Engineer: The target is an HTH araC/xylS-type domain-containing protein from Acinetobacter.

Target sequence: MDFIELRLDYLHQHPADQSSLQQLAERVNLTERTLARYSQKELGMSLHEWRQRLKVMQAMSLLNAAHSVESIAFDLGYANASAFINMFKRWMGSTPDQFRKRYTVNE

Starting minibinder: MDEEVLKLIKKAAEKSDDPKDRDKVYEILKKEGLKINQKQFYYYFAAYVFAKPAKGKGIRFLFKDLDVKIEELLK

Predicted starting complex, target first:
Amino acid sequence: MDFIELRLDYLHQHPADQSSLQQLAERVNLTERTLARYSQKELGMSLHEWRQRLKVMQAMSLLNAAHSVESIAFDLGYANASAFINMFKRWMGSTPDQFRKRYTVNE
Amino acid sequence: MDEEVLKLIKKAAEKSDDPKDRDKVYEILKKEGLKINQKQFYYYFAAYVFAKPAKGKGIRFLFKDLDVKIEELLK
Repeated sequence: MDFIELRLDYLHQHPADQSSLQQLAERVNLTERTLARYSQKELGMSLHEWRQRLKVMQAMSLLNAAHSVESIAFDLGYANASAFINMFKRWMGSTPDQFRKRYTVNE
Repeated sequence: MDEEVLKLIKKAAEKSDDPKDRDKVYEILKKEGLKINQKQFYYYFAAYVFAKPAKGKGIRFLFKDLDVKIEELLK
């Protein structure tokens, strides 16, 4: 059984999902510890870290498609645009608006 | 996007651990004769840097929403 693929596909299809690692494990009849071990083995990182990277990748795609920053934040499950902006800036070194303005539309 | 350009971006991303290196890496490659759109470089460079720590299915799913050509290079 490829439990990791089932969880990756679920998370990819539900970007706003707020499930904990425990809830994700329970849905496939695993303990949290077991899912974490599989994640490290199969992904090379924690599932939590992988989820963060997925959100950044999905944000980049949505920014390139001209979605608003507020819409993107909501679609990715952030409580507000500020939370999303802080996350994106932490990883990318620029705000979502700066990234879009400099790297997609105006050049 | 030209497949050769994507391979160059992938190779550059393999030498970096941080998408914030994008300006520095672009300038180095430009000095070496890289001929690509800067916006395309920054976008795909960041994508590769973010994806490369993942393995197998993890890296494949990170790229599902991006350009089909970049996914083909990861096969």

Analyst: All the structures and outcomes here are computed predictions, with no experimental measurement behind them.

Engineer: If we swap in Pro53Asp, does the binder's predicted hold on the target change?

Analyst: Yes, it weakens. The binder's loop proline only grazes target Leu43, Gly44, Met45 and Arg53, yet with aspartate there is no reliable pose. Proline's rigidity may help shape the loop.

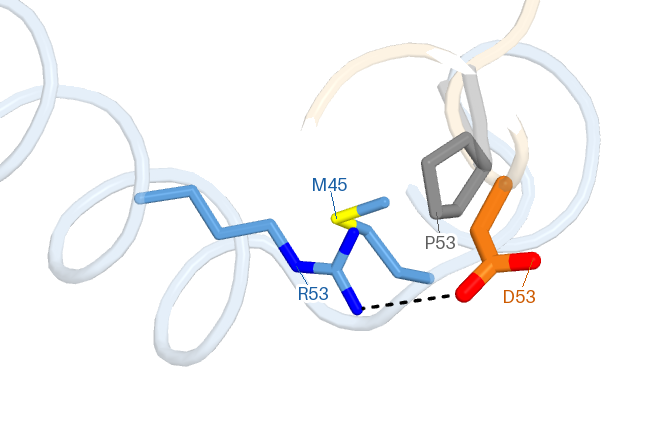
Pro53Asp near target Met45 and Arg53, with the old side chain gray, the new one orange and target residues blue. Here and below, any dashes link polar atoms that lie close in one sampled model; a bond that most other predictions lack is treated as absent in the text.

Engineer: Would Phe50Lys make the binder better?

Analyst: Probably not; it looks far worse. Phe50, in the binder's third helix, rests against target Val56, Met57, Trp91 and Met92, and its backbone hydrogen-bonds to Arg53. Lysine yields no dependable pose, plausibly because this greasy patch cannot accommodate a charge.

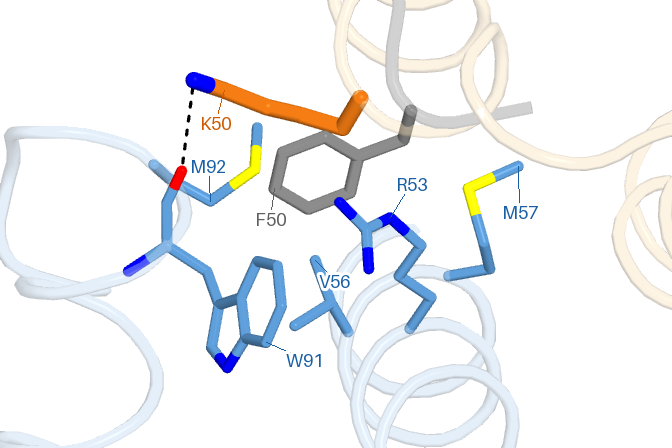
Phe50Lys with target Arg53, Val56, Met57, Trp91 and Met92.

Engineer: Is predicted binding diminished by Ala47Phe plus Ala54Phe?

Analyst: Yes, it is. Position 47 touches target Met57 either way, while Phe54 reaches from the loop onto Met45, Trp50 and Arg53. However, binder Gly58 loses its backbone hydrogen bond to target Trp50. The added bulk may displace neighbors, though neither ring can be blamed alone.

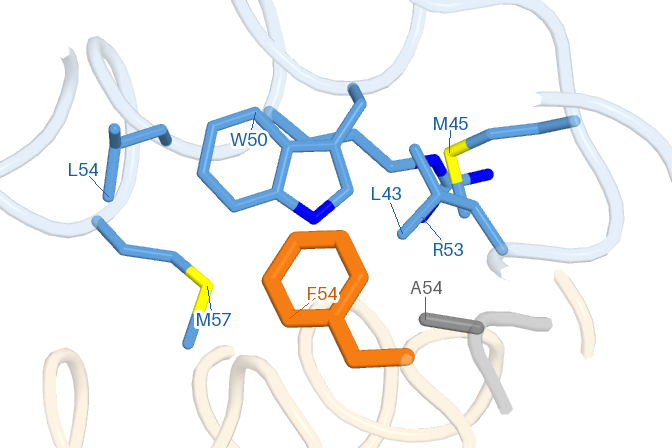
Ala54Phe with target Met45, Trp50 and Arg53.

Engineer: With Pro53Lys and Lys57Ile, does the binder hold on any differently?

Analyst: Not really; the prediction is about the same. Lys53 brings a like charge near target Arg53. In the fourth helix, position 57 trades salt bridges with target Asp2 and Glu5 for packing against Glu5 and Leu8, so those bridges seem dispensable here. The starting sequence remains the working design.

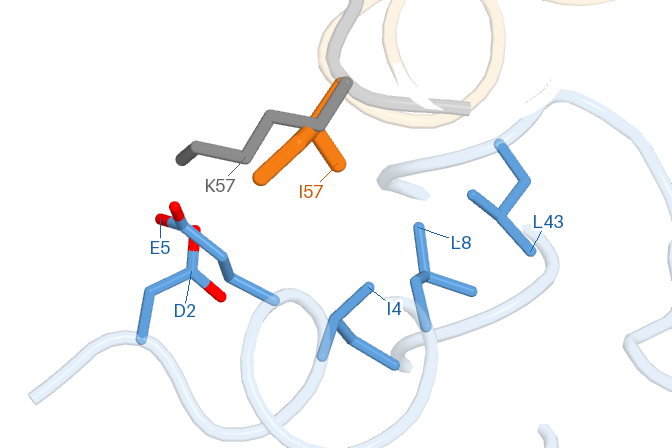
Lys57Ile with target Asp2, Glu5 and Leu8.

Engineer: Would Ala46His with Lys57Gln be an improvement?

Analyst: Probably not; it looks worse, and the pose is uncertain. Ala46, in the third helix, sits against target Met60 and Met92, where histidine may be too bulky or polar. Glutamine also removes the charge facing target Asp2 and Glu5, so the cause is unresolved.

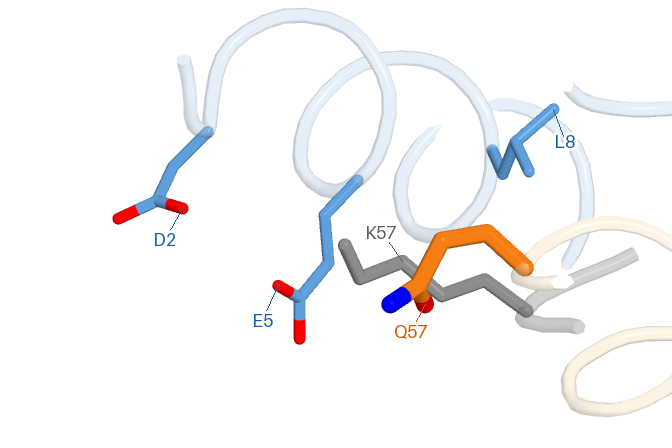
Lys57Gln with target Asp2, Glu5 and Leu8.

Engineer: Do Phe63Met and Lys64Glu reduce predicted binding?

Analyst: Yes, they do. At the end of the fourth helix, Phe63 touches target Met57, whereas methionine finds no stable partner. Position 64 stays against target His12, but binder Asp65 loses its hydrogen bond to target Gln58. Either mutation could be responsible.

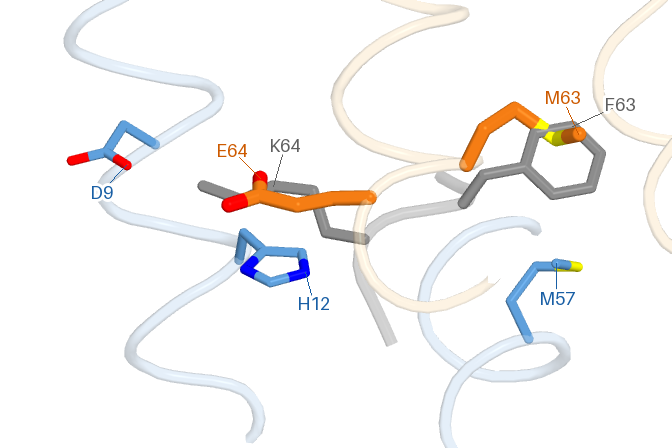
Lys64Glu and Phe63Met with target Asp9, His12 and Met57.

Engineer: If we swap in Arg22Val and Lys57Tyr, does the hold change?

Analyst: Yes, it is predicted to loosen. Arg22, in the second helix, hydrogen-bonds to the backbone of target Met92; valine cannot, and only keeps the contact with Tyr103. Tyr57 touches target Glu5 without the salt bridges. Since round four tolerates losing those, I suspect Val22, but it isn't isolated.

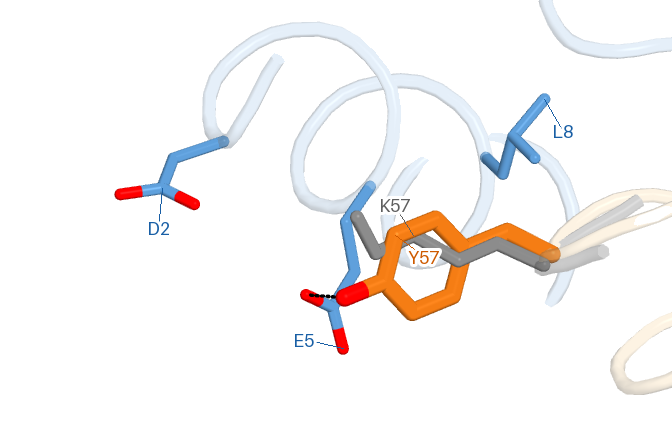
Lys57Tyr with target Asp2, Glu5 and Leu8.

Engineer: Would Gln38Ile with Phe50Ser help?

Analyst: Probably not; it looks much worse, with no trustworthy pose. Gln38, in the third helix, has no consistent target contact here, while serine removes the ring lying on target Val56, Met57, Trp91 and Met92. Given round two, losing Phe50 is the likelier cause.

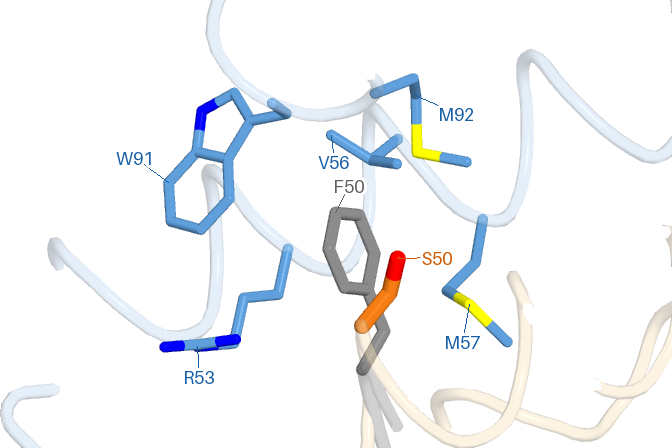
Phe50Ser with target Arg53, Val56, Met57, Trp91 and Met92.

Engineer: Is binding diminished by Ala46Val and Lys55Arg?

Analyst: No, it is predicted to stay about level. Valine keeps alanine's contacts with target Met60 and Met92. In the loop, arginine, like lysine, lies against target Leu43 and Gly44 and makes a backbone-to-backbone hydrogen bond with Leu43. We keep the working design.

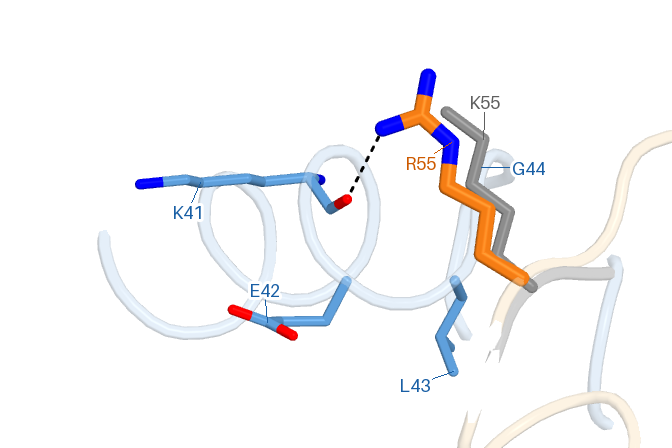
Lys55Arg with target Leu43 and Gly44.

Engineer: Does Ala54Ile alone alter the hold?

Analyst: Yes, the modelled hold is weaker. Alanine just brushes target Leu43, Met45 and Trp50, and isoleucine gives no settled pose. Branching next to the backbone may fit this loop poorly.

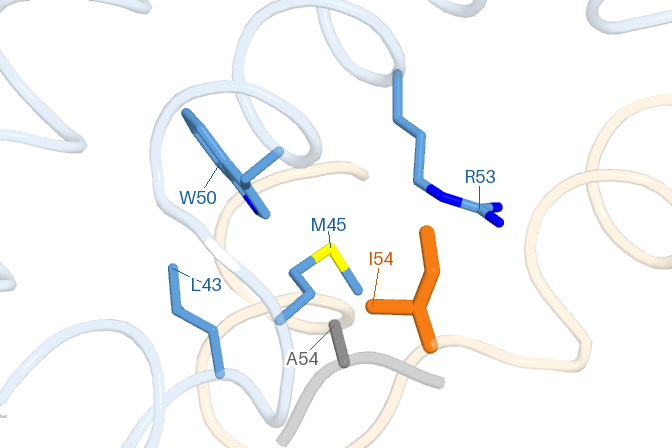
Ala54Ile with target Leu43, Met45, Trp50 and Arg53.

Engineer: Would Lys39Phe make the binder better?

Analyst: Probably, yes. Lys39, in the third helix, lies along target Arg102, Tyr103 and Thr104, hydrogen-bonding to the Thr104 backbone. Phenylalanine instead nestles against Met60, Asn64, Phe99 and Tyr103, and binder Arg22 gains a hydrogen bond to target Ser94. Burying a ring in this largely hydrophobic patch seems to outweigh the lost bond. This becomes the working design.

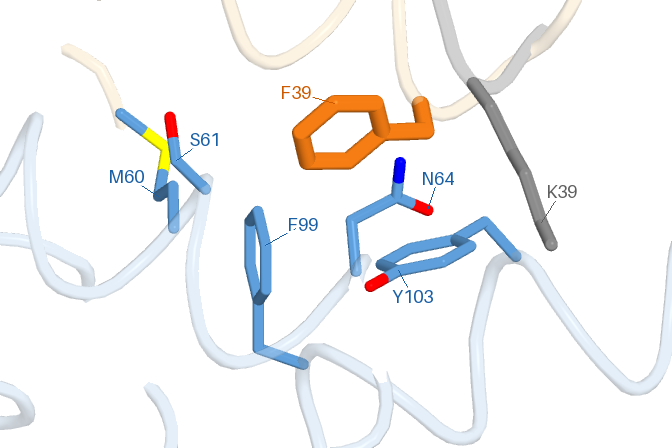
Lys39Phe with target Met60, Asn64, Phe99 and Tyr103, the old binder laid onto the new pose.

Engineer: Is binding diminished when we add Tyr43Ile and Ala54Met?

Analyst: No, it is predicted to be enhanced. In the third helix, Tyr43 touches target Met57 and Met60, and the smaller isoleucine keeps Met60. Met54 extends onto target Met45, Trp50 and Arg53, which alanine hardly reaches. Phe54 reaches them too, so methionine's flexibility may matter, but the credit belongs to the pair. Both join the working design.

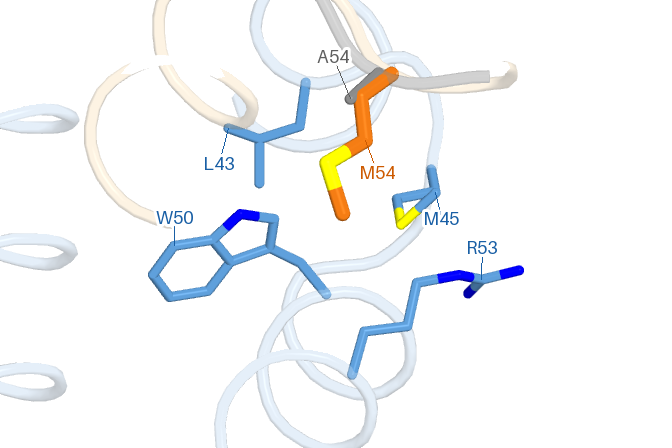
Ala54Met with target Met45, Trp50 and Arg53.

Engineer: If we swap in Ala46Thr and Lys55Gly, does it hold on any differently?

Analyst: Yes, it is expected to hold on better. Alanine at this stage touches only target Met60, while threonine also reaches Met57 and Met92. Gly55 gives up side-chain packing but retains the backbone hydrogen bond to target Leu43. Fuller packing or a freer loop could explain it. Both carry forward.

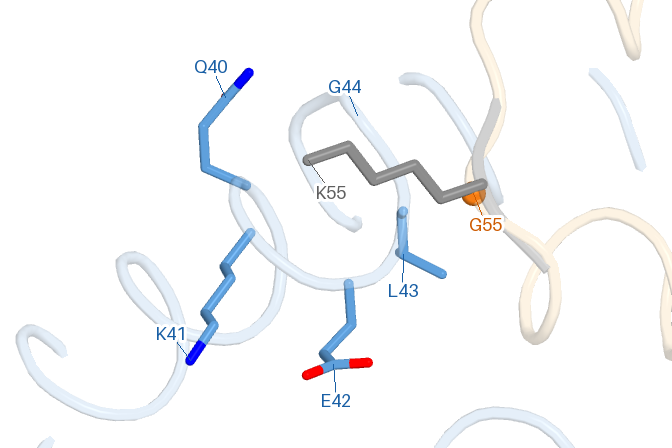
Lys55Gly with target Glu42, Leu43 and Gly44.

Engineer: Would Arg22Glu with Lys57Arg improve on that?

Analyst: Probably not; it looks far worse, without a credible pose. Arg22 donates hydrogen bonds to target Ser94 and the Met92 backbone, a role glutamate cannot take over. Lys57 now forms salt bridges with target Asp2 and Glu42, and arginine preserves its charge. That points toward Glu22, without proving it.

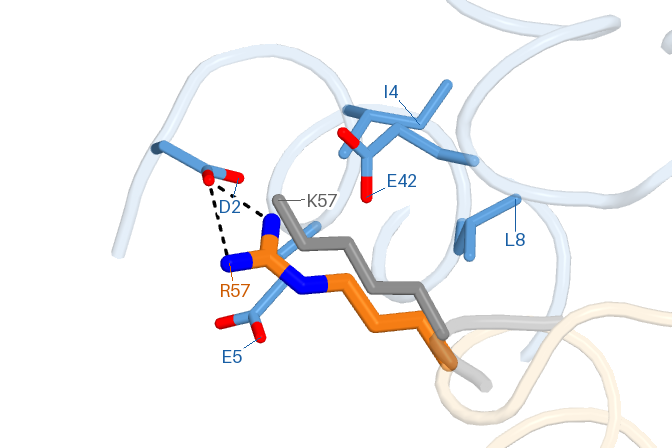
Lys57Arg with target Asp2, Glu5 and Glu42.

Engineer: Does Pro53Asp diminish predicted binding in the current working design?

Analyst: Yes, it does. Aspartate swaps proline's contact with target Met45 for a salt bridge with Arg53, but binder Met54 loses its packing on that arginine, and binder Ala47 leaves target Met57. The bridge apparently fails to repay the disturbance.

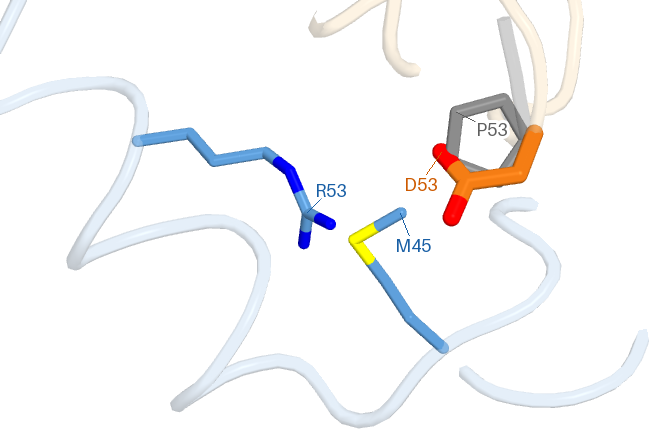
Pro53Asp with target Met45 and Arg53.

Engineer: With Met54Ile and Gly55Asp, is the hold any different?

Analyst: Yes, it is predicted to be far weaker. Isoleucine keeps target Met45 but loses Trp50 and Arg53. Asp55 loses the backbone bond to target Leu43 and puts negative charge near Glu42. Poorer packing and repulsion may both contribute.

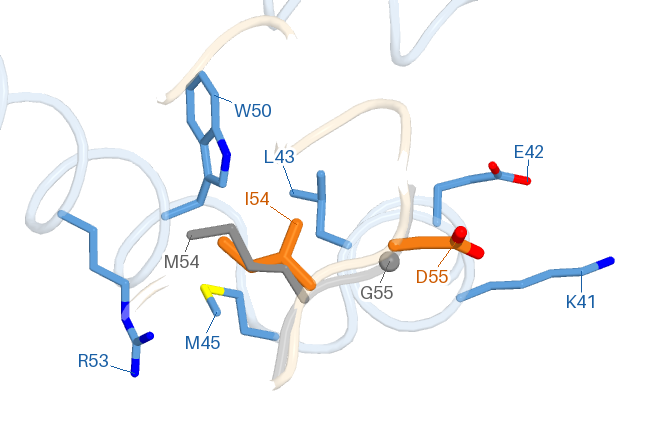
Met54Ile and Gly55Asp with target Glu42, Leu43, Met45, Trp50 and Arg53.

Engineer: Would Phe61Tyr make the binder better?

Analyst: Probably not; it looks unchanged. Either ring, projecting from the fourth helix, rests on target Leu8, Asp9 and Trp50. Tyrosine drops the Glu5 contact, and its hydroxyl brings no evident benefit. Phe61 stays.

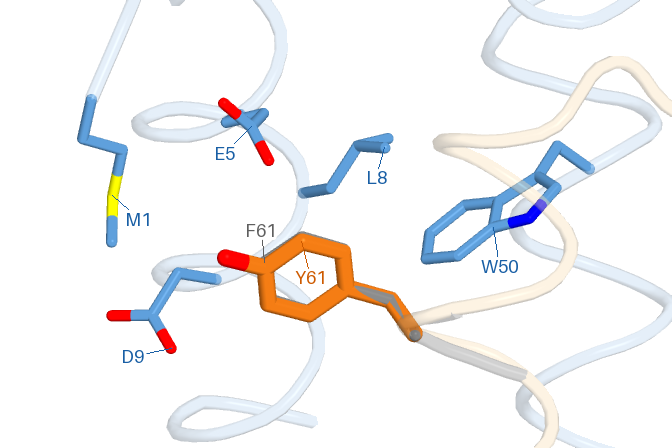
Phe61Tyr with target Glu5, Leu8, Asp9 and Trp50.

Engineer: Is binding diminished by Gln38Ile alone?

Analyst: Yes, in the prediction. Gln38 now touches target Tyr103 and hydrogen-bonds to Asn106. Isoleucine lies against Arg102 and Tyr103 but cannot make that bond, and binder Phe39 slips off target Phe99. This edge appears to suit a polar side chain.

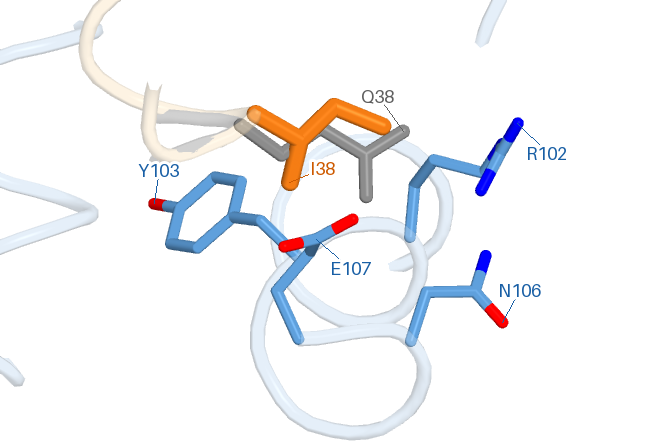
Gln38Ile with target Arg102, Tyr103 and Asn106.

Engineer: If we swap in Gln38Ile and Pro53Asp together, does the hold change?

Analyst: Yes, the predicted loss is large. Ile38 keeps target Tyr103 but lacks the Asn106 bond, and Asp53 only skims Leu43, Gly44 and Met45, with no salt bridge. Binder Pro19 and Lys20 also come away from target Met92. Each mutation is unfavorable alone, and their costs seem to accumulate.

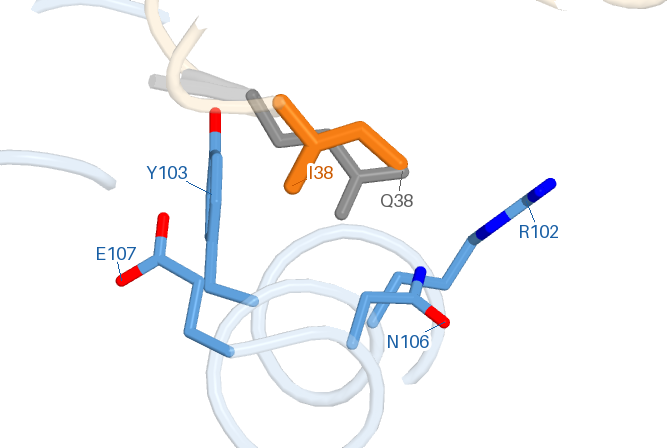
Gln38Ile with target Arg102, Tyr103 and Asn106.

Engineer: Which design comes out best overall?

Analyst: The working design from round thirteen, carrying Lys39Phe, Tyr43Ile, Ala46Thr, Ala54Met and Lys55Gly. It is predicted to be far better than the start, with a confidently modelled interface.

Final sequence: MDEEVLKLIKKAAEKSDDPKDRDKVYEILKKEGLKINQFQFYIYFTAYVFAKPMGGKGIRFLFKDLDVKIEELLK

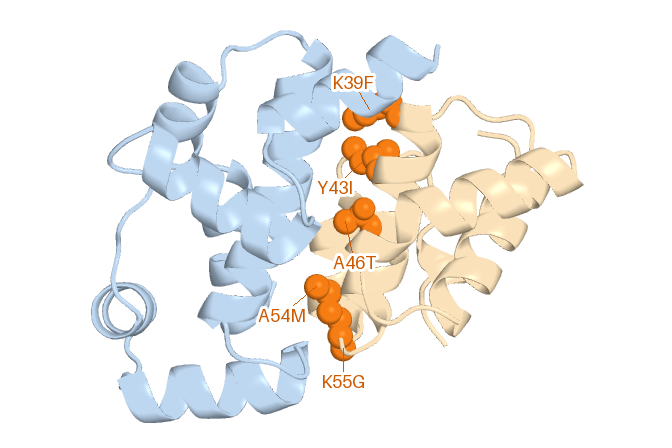
The final complex, with the target pale blue, the binder pale orange and side chains that differ from the start as orange spheres.

Engineer: So what does this target want from a binder?

Analyst: The predictions favor a largely hydrophobic third helix. Binder Phe50 covers target Val56, Met57 and Trp91, and Phe39 covers Met60, Phe99 and Tyr103. Between them, modestly sized Ile43 and Thr46 meet the target's methionines.

In the binder's loop, they favor proline at 53, flexible methionine at 54 against target Met45 and Trp50, and glycine at 55 with its backbone bond to target Leu43, though the last two arrive only in paired mutations. Position 61 accepts either phenylalanine or tyrosine against target Leu8 and Trp50.

Around the rim, they favor polar partners: binder Arg22 for target Ser94 and the Met92 backbone, and Gln38 for target Asn106. Binder Lys57 suits the nearby acidic residues, although its charge looks less essential.

They argue against lysine or serine at 50, aspartate at 53, and isoleucine at 38 or 54. On evidence from pairs only, they also discourage replacing Arg22, adding bulky rings at 46 or 47, and placing aspartate at 55 beside target Glu42.